How do you grip a protein surface where charged side chains are interspersed with greasy ones, and a strand offers backbone hydrogen bonds that water can make just as well? That is the problem posed by this site on an (S)-ureidoglycine aminohydrolase cupin domain-containing protein. A binder has to repay each polar group for the water it displaces.

The target sequence, possibly one domain of the protein: MSAISVAGQGPTQSERTVDFPRPDRLVKGNPERHTCSLYEHPNMDCGIWQCEVGAWNIVFAPNKQEFFTVIEGHVRIHHKHSNIMIEVGPGEAGIIPPGFEGTFEVVEAVKKYYVNVAV

The starting design, a 72-residue minibinder: GNNFDYMLVVPESTSPKMFDEARDLFNEIAIKYFGEKESKEVIRQKVLDDLKAELEKRGYDAKDVKIAIRIQ

Computed backbone of the complex, before any changes:
């Protein structure tokens, strides 16, 4: 029987997880990124993510999408082939659709909750 | 397509100095294996082995250092 989880509450993490953008996709900085995974399933994963100021190119698979809500900081998501840019700040949410190509830019160090879904 | 194939995982108790060095080494080592035509698990193990060897060469106890594969 599964229990309902509450993000941002619960026991202290015993481990630290960190990564960096792929070198061939880096646009600005070399931002350190920290992940607290709260749920993992072959079709869905979610958690808390923090990232320093920086930017990197993203390419979403045609079967994947991400919902996220920003708790702290600010991000900009730039379309690859247009002037379209969206900005997401505290209390706001964004959706990165399947197949999206563009640039994820962290304008102010960000904390976000995220959900990735692969169908 | 994001860039989170591999993540460094260390105990929360890891000293700031060891963590800073492990993080920088992890980034360098992961770049070395970028683009290799091996499975993600083989690359994960290679990155882990290289990282542990370098950390131990520097005098750290690296037995609880891990490299994870992010499902994306």
């Amino acid at each position: 029987m599964s229990a309902i989880s509450v993000a941002g509450q619960g026991p202290t993490q015993s481990e630290r997880t960190v990564d960096f953008p792929r070198p061939d996709r880096l646009v600005k900085g070399n931002p350190e990124r920290h992940t607290c995974s709260l749920y993992e399933h072959p079709n869905m994963d979610c958690g808390i993510w923090q990232c320093e100021v920086g930017a990197w190119n993203i390419v979403f698979a045609p079967n994947k999408q991400e919902f996220f809500t920003v708790i702290e900081g600010h991000v900009r998501i730039h379309h690859k082939h247009s002037n379209i840019m969206i900005e997401v700040g505290p209390g706001e949410a964004g959706i990165i659709p399947p197949g999206f190509e563009g640039t994820f830019e962290v304008v102010e160090a960000v904390k976000k909750y995220y959900v990735n879904v692969a169908v | 397509g994001n860039n989170f194939d591999y993540m460094l995982v260390v105990p929360e108790s890891t000293s700031p100095k060891m963590f800073d060095e492990a993080r920088d080494l992890f980034n360098e080592i992961a770049i070395k294996y970028f683009g290799e035509k091996e499975s993600k698990e083989v690359i994960r193990q290679k990155v882990l082995d290289d990282l542990k060897a370098e950390l131990e060469k520097r005098g750290y106890d690296a037995k609880d250092v891990k490299i994870a594969i992010r499902i994306q």

Every structure and outcome here is computed from a predicted interface, not measured.

The binder's first strand pairs with the target's backbone at R16 and V18, while its first helix lies across the neighboring side chains and loop. Each step makes one binder mutation in the baseline, the best design so far.

Predicted binding, given K66Y, stays about level. On the binder's second strand, lysine forms a salt bridge with target E15. Tyrosine instead hydrogen-bonds to that glutamate and rests against it, while binder V10 loses its packing against target R16. The trade looks roughly even, and the baseline keeps K66.

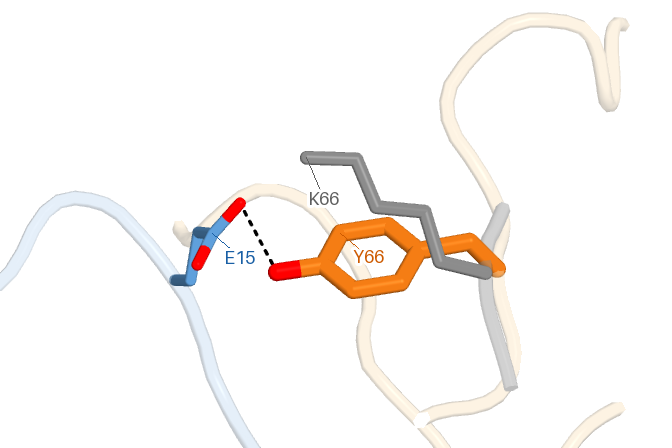
K66Y beside target E15, with the old side chain in gray, the new one in orange and target residues in blue. Dashes in these pictures mark polar contacts in a single prediction; only those that persist from model to model count as bonds in the text.

The thing to know about V10D is that it greatly weakens the modelled interaction. Binder V10 pairs backbone to backbone with target R16 and packs against it. Aspartate might seem a natural partner for arginine, but the variant has no reliable placement. Aspartate's poor fit to strands may contribute, so valine stays.

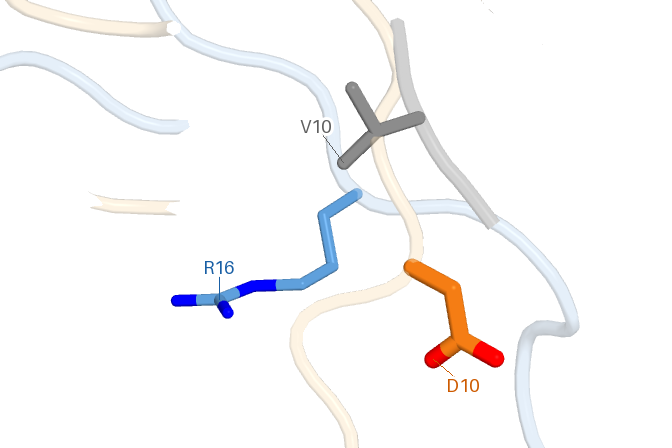
V10D laid onto the earlier design's pose, with target R16.

Adding F19S to the binder should make binding much weaker. From the first helix, phenylalanine covers target R16 and V18. With serine, no convincing complex emerges, plausibly because a small polar group cannot replace the ring's nonpolar surface.

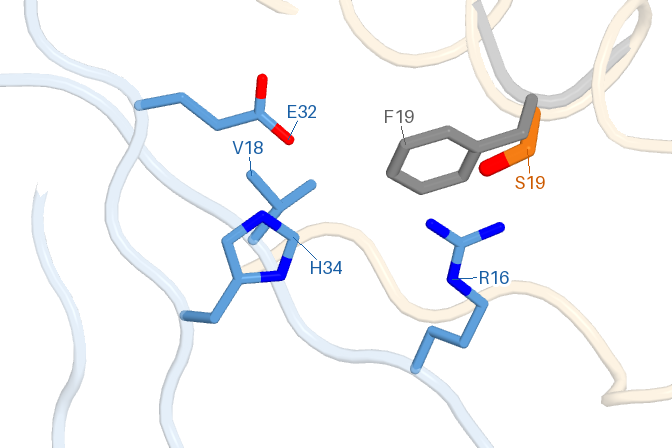
F19S laid onto the earlier design's pose, with target R16, V18, E32 and H34.

With F19A, computed binding drops sharply. Alanine suits a helix and has no hydroxyl to bury, yet this variant also lacks a dependable pose. That points to the missing ring over target R16 and V18 as the shared problem. The baseline is still the starting design.

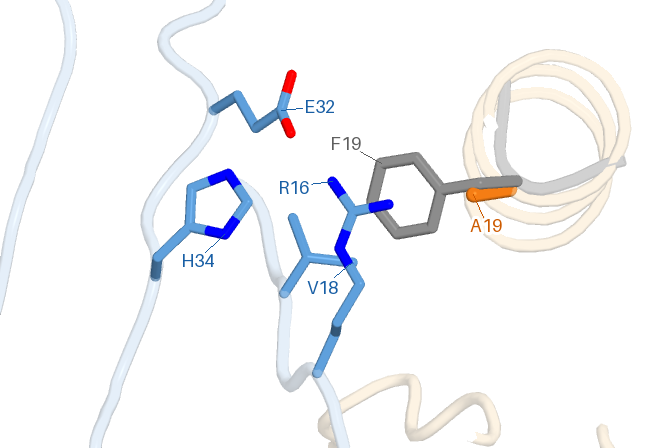
F19A overlaid on the earlier design's pose, near target R16, V18, E32 and H34.

D5N greatly strengthens the predicted interaction. The aspartate on the binder's first strand has no steady partner, whereas asparagine hydrogen-bonds to target D19 and the backbone of target F20. Binder N2 also gains a backbone hydrogen bond to target R22, while binder N3 loses its bond to target R33. The likely explanation is that an amide can donate hydrogen bonds, where a carboxylate only accepts them and would repel the target's aspartate. D5N joins the baseline.

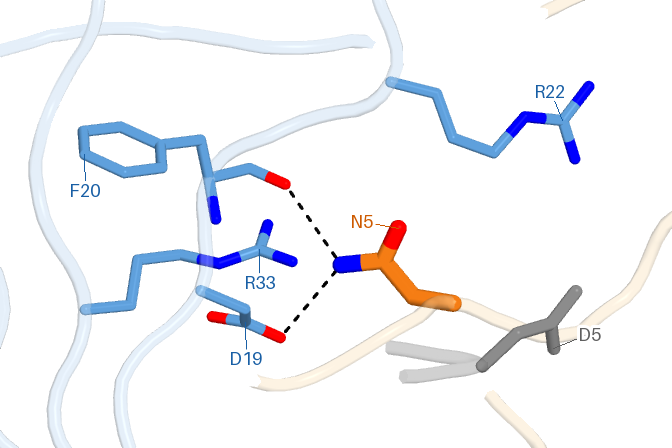
D5N with target D19, F20, R22 and R33.

Putting V10R into this baseline should make binding far weaker. Valine's backbone pairing with target R16 gives way to an uncertain placement. Repulsion between arginines could contribute, but both charges have now fared badly here, which suggests the position needs valine's compact, strand-friendly shape.

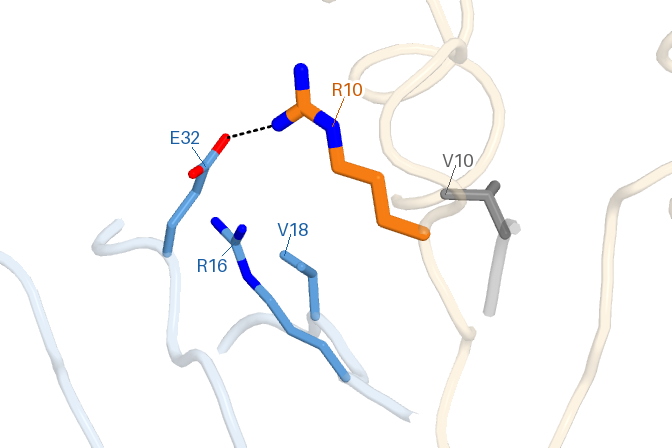
V10R with target R16, V18 and E32.

Modelled binding, given R70L, falls steeply. The arginine on the binder's second strand only grazes target T35 and Y114, yet the leucine variant cannot be placed with confidence. Such light contacts do not explain so large a loss. R70 stays.

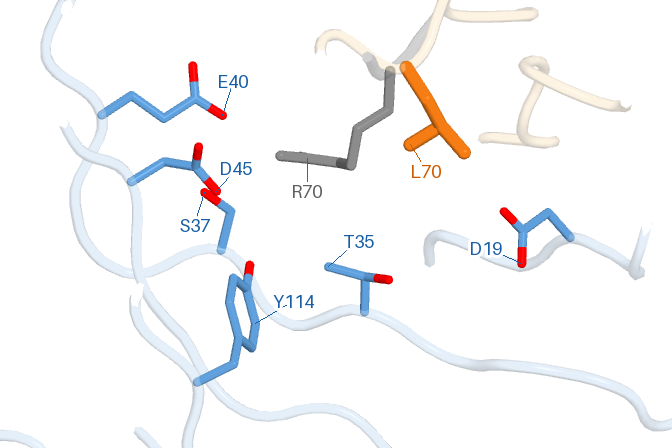
R70L laid onto the earlier design's pose, with target residues including D19, T35 and Y114.

The thing to know about F19Y is that it weakens the predicted interaction severely. In the baseline, phenylalanine sits against target R16, V18 and H34. Tyrosine keeps R16 and V18 but exchanges H34 for packing and a hydrogen bond with target E32.

Elsewhere, binder N3 gains a hydrogen bond to target R22, binder N5 loses its bond to the target's F20 backbone, and binder V9 comes off target T17. Making room for the hydroxyl may disturb the neighboring strand, so the baseline keeps phenylalanine.

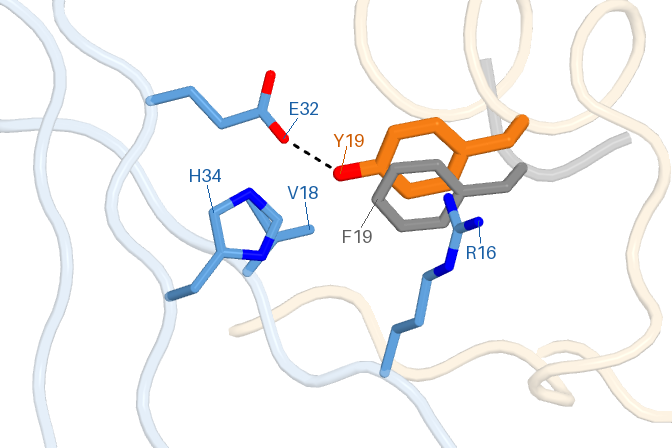
F19Y with target R16, V18, E32 and H34.

Adding F4L should make binding weaker. This first-strand phenylalanine only brushes target R22, and leucine makes no lasting contact. Binder R70 settles against target T35, but binder N2 and N5 lose their hydrogen bonds to target R22 and F20 respectively, and binder F19 leaves target H34. The ring may help indirectly by positioning its neighbors, and it stays.

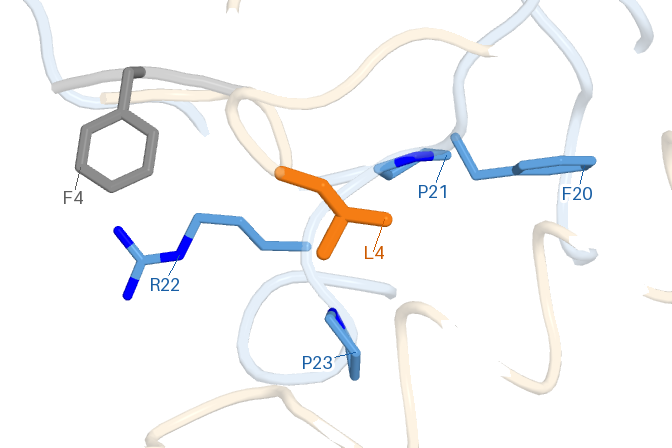
F4L with the old binder laid onto the new pose, beside target F20, P21, R22 and P23.

Predicted binding drops a long way with N3K. From a binder loop, asparagine lightly touches target R22, R25, V59 and A61. Lysine leaves no trustworthy pose, perhaps because it brings a longer, positive side chain close to those arginines. The baseline is unchanged.

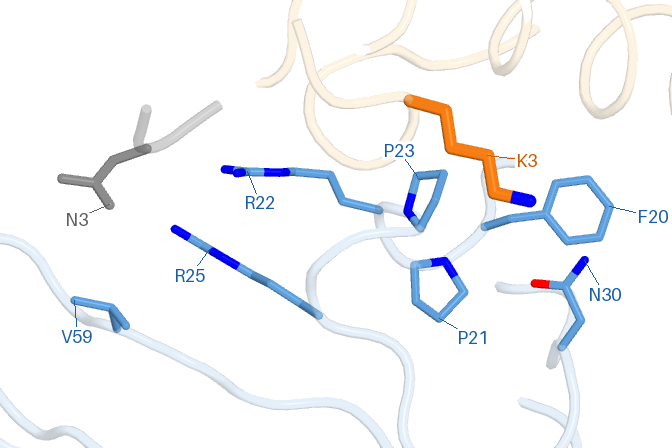
N3K overlaid on the earlier design's pose, with target residues including R22, R25 and V59.

F26M greatly weakens the computed interaction. The baseline's helix sets this phenylalanine against target F20, and with methionine the complex becomes uncertain. Both side chains are hydrophobic, so the ring's flat, rigid shape probably matters. F26 is kept.

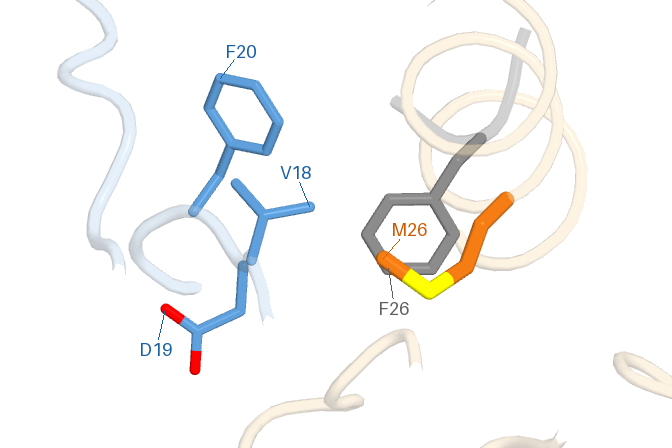
F26M with target V18, D19 and F20.

With N27Y, binding is expected to be weaker. The helix asparagine lies against target F20, and tyrosine reaches target N30 as well. Binder I31 gains contact with target P23, and binder N2 trades its hydrogen bond with target R22 for one to the target's V59 backbone. Binder N5, however, loses its bond to the target's F20 backbone. The rearrangement may cost more than the added packing returns, and N27 stays.

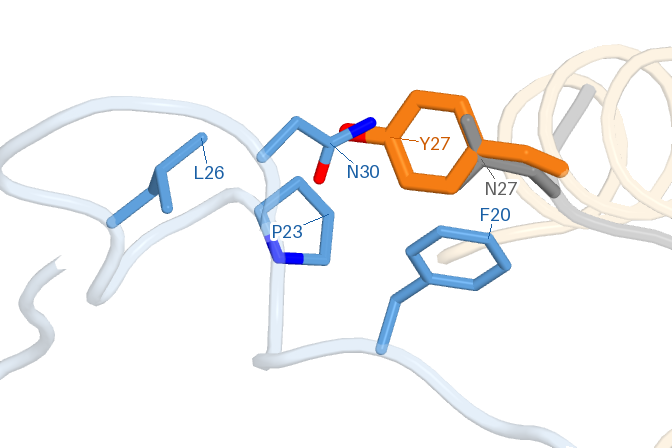
N27Y with target F20, P23, L26 and N30.

Modelled binding, given R23M, plunges. This helix arginine packs against target F20 and E32 and forms a salt bridge with the latter. Methionine offers a long side chain without the charge, and no credible pose results. The salt bridge is the likely missing piece, so the baseline keeps arginine.

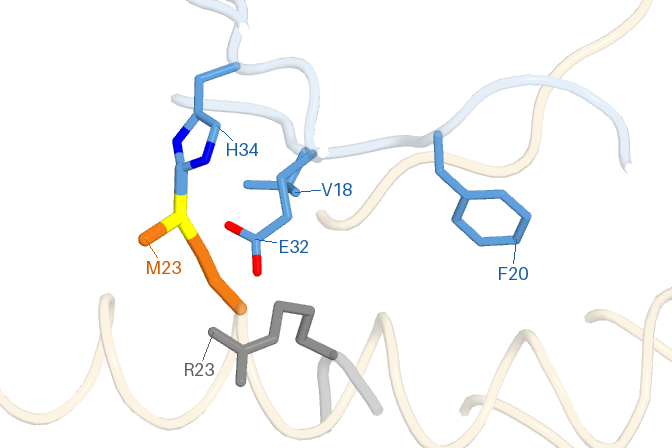
R23M with target V18, F20, E32 and H34.

The thing to know about F34P is that it sharply weakens the predicted interaction. Phenylalanine reaches from a binder loop to target P23 and D24, while the proline variant finds no clear placement. Proline both removes the aromatic surface and restricts the backbone, and either could be responsible. F34 remains.

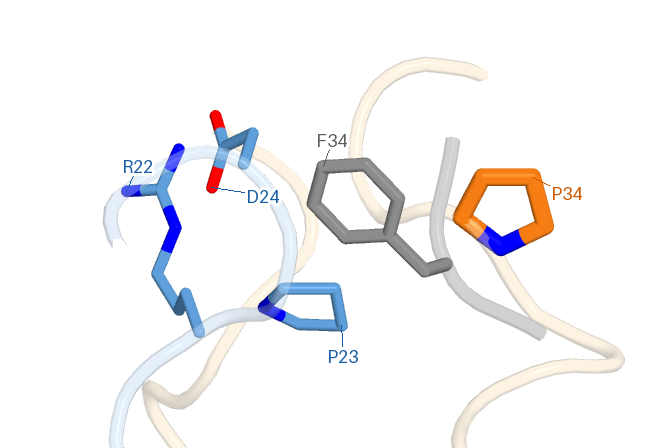
F34P laid onto the earlier design's pose, with target R22, P23 and D24.

Adding P16E to the binder should make binding tighter. Proline, in the first helix, has no steady contact with the target, whereas glutamate forms a salt bridge with target R16. Other contacts are unchanged, so the charge pair is the simplest explanation. P16E joins D5N in the baseline.

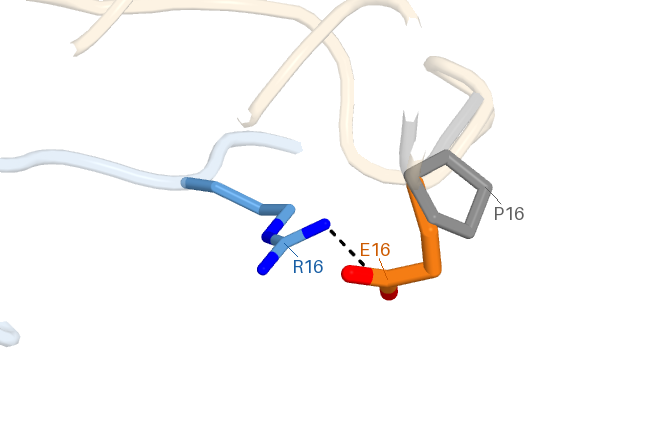
P16E beside target R16.

Predicted binding rises with A30R. The helix alanine makes no consistent contact, but arginine stretches along target F20 and hydrogen-bonds to target N30 and the backbone of target P21. Binder N27 also gains a hydrogen bond to target N30. Arginine seems to suit this mixed patch, with a hydrocarbon stem for the ring and a polar tip for the oxygens nearby. The mutation is carried forward.

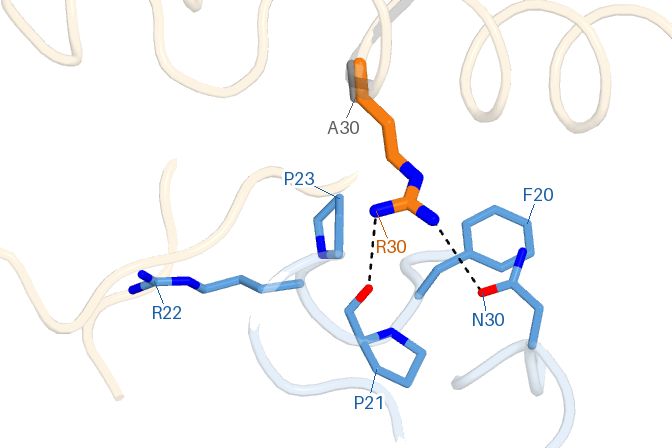
A30R with target F20, P21, R22, P23 and N30.

The best design overall combines D5N, P16E and A30R. Its interface is confidently modelled, and it is predicted to bind far better than the start.

Its sequence: GNNFNYMLVVPESTSEKMFDEARDLFNEIRIKYFGEKESKEVIRQKVLDDLKAELEKRGYDAKDVKIAIRIQ

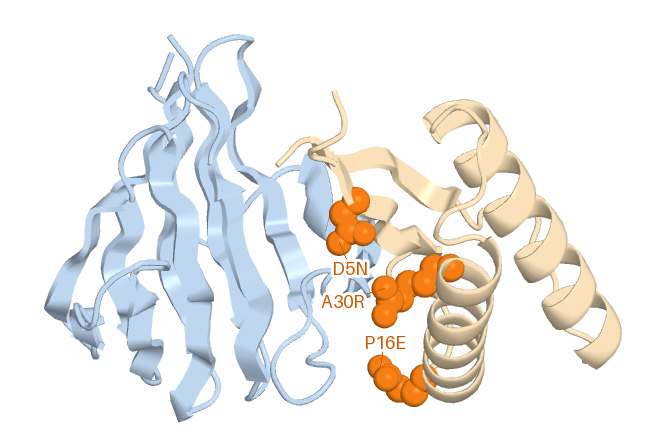
The whole final complex, with the target in pale blue, the binder in pale orange and side chains that differ from the start as orange spheres.

So what does this target want? The predictions favor a binder whose L8, V10 and E12 pair with the backbone of target V18, R16 and S14, with a compact, uncharged side chain at position 10. At binder position 5, they prefer a neutral hydrogen-bond donor that can reach the target's F20 backbone. They also favor phenylalanine at binder position 19 over target R16, V18 and H34, at 26 against target F20, and at 34 against target P23 and D24.

Around those rings, the favored charges have specific partners: binder E16 with target R16, binder R23 with target E32, and binder R30 with target P21 and N30. Binder position 66 accepts lysine or tyrosine beside target E15.

The predictions argue against charge at binder position 10, an acid at 5, lysine at 3, tyrosine at 27, and either shrinking the ring at 19 or adding a hydroxyl to it. They also favor keeping binder F4 and R70, since a residue that hardly meets the target can still be costly to replace.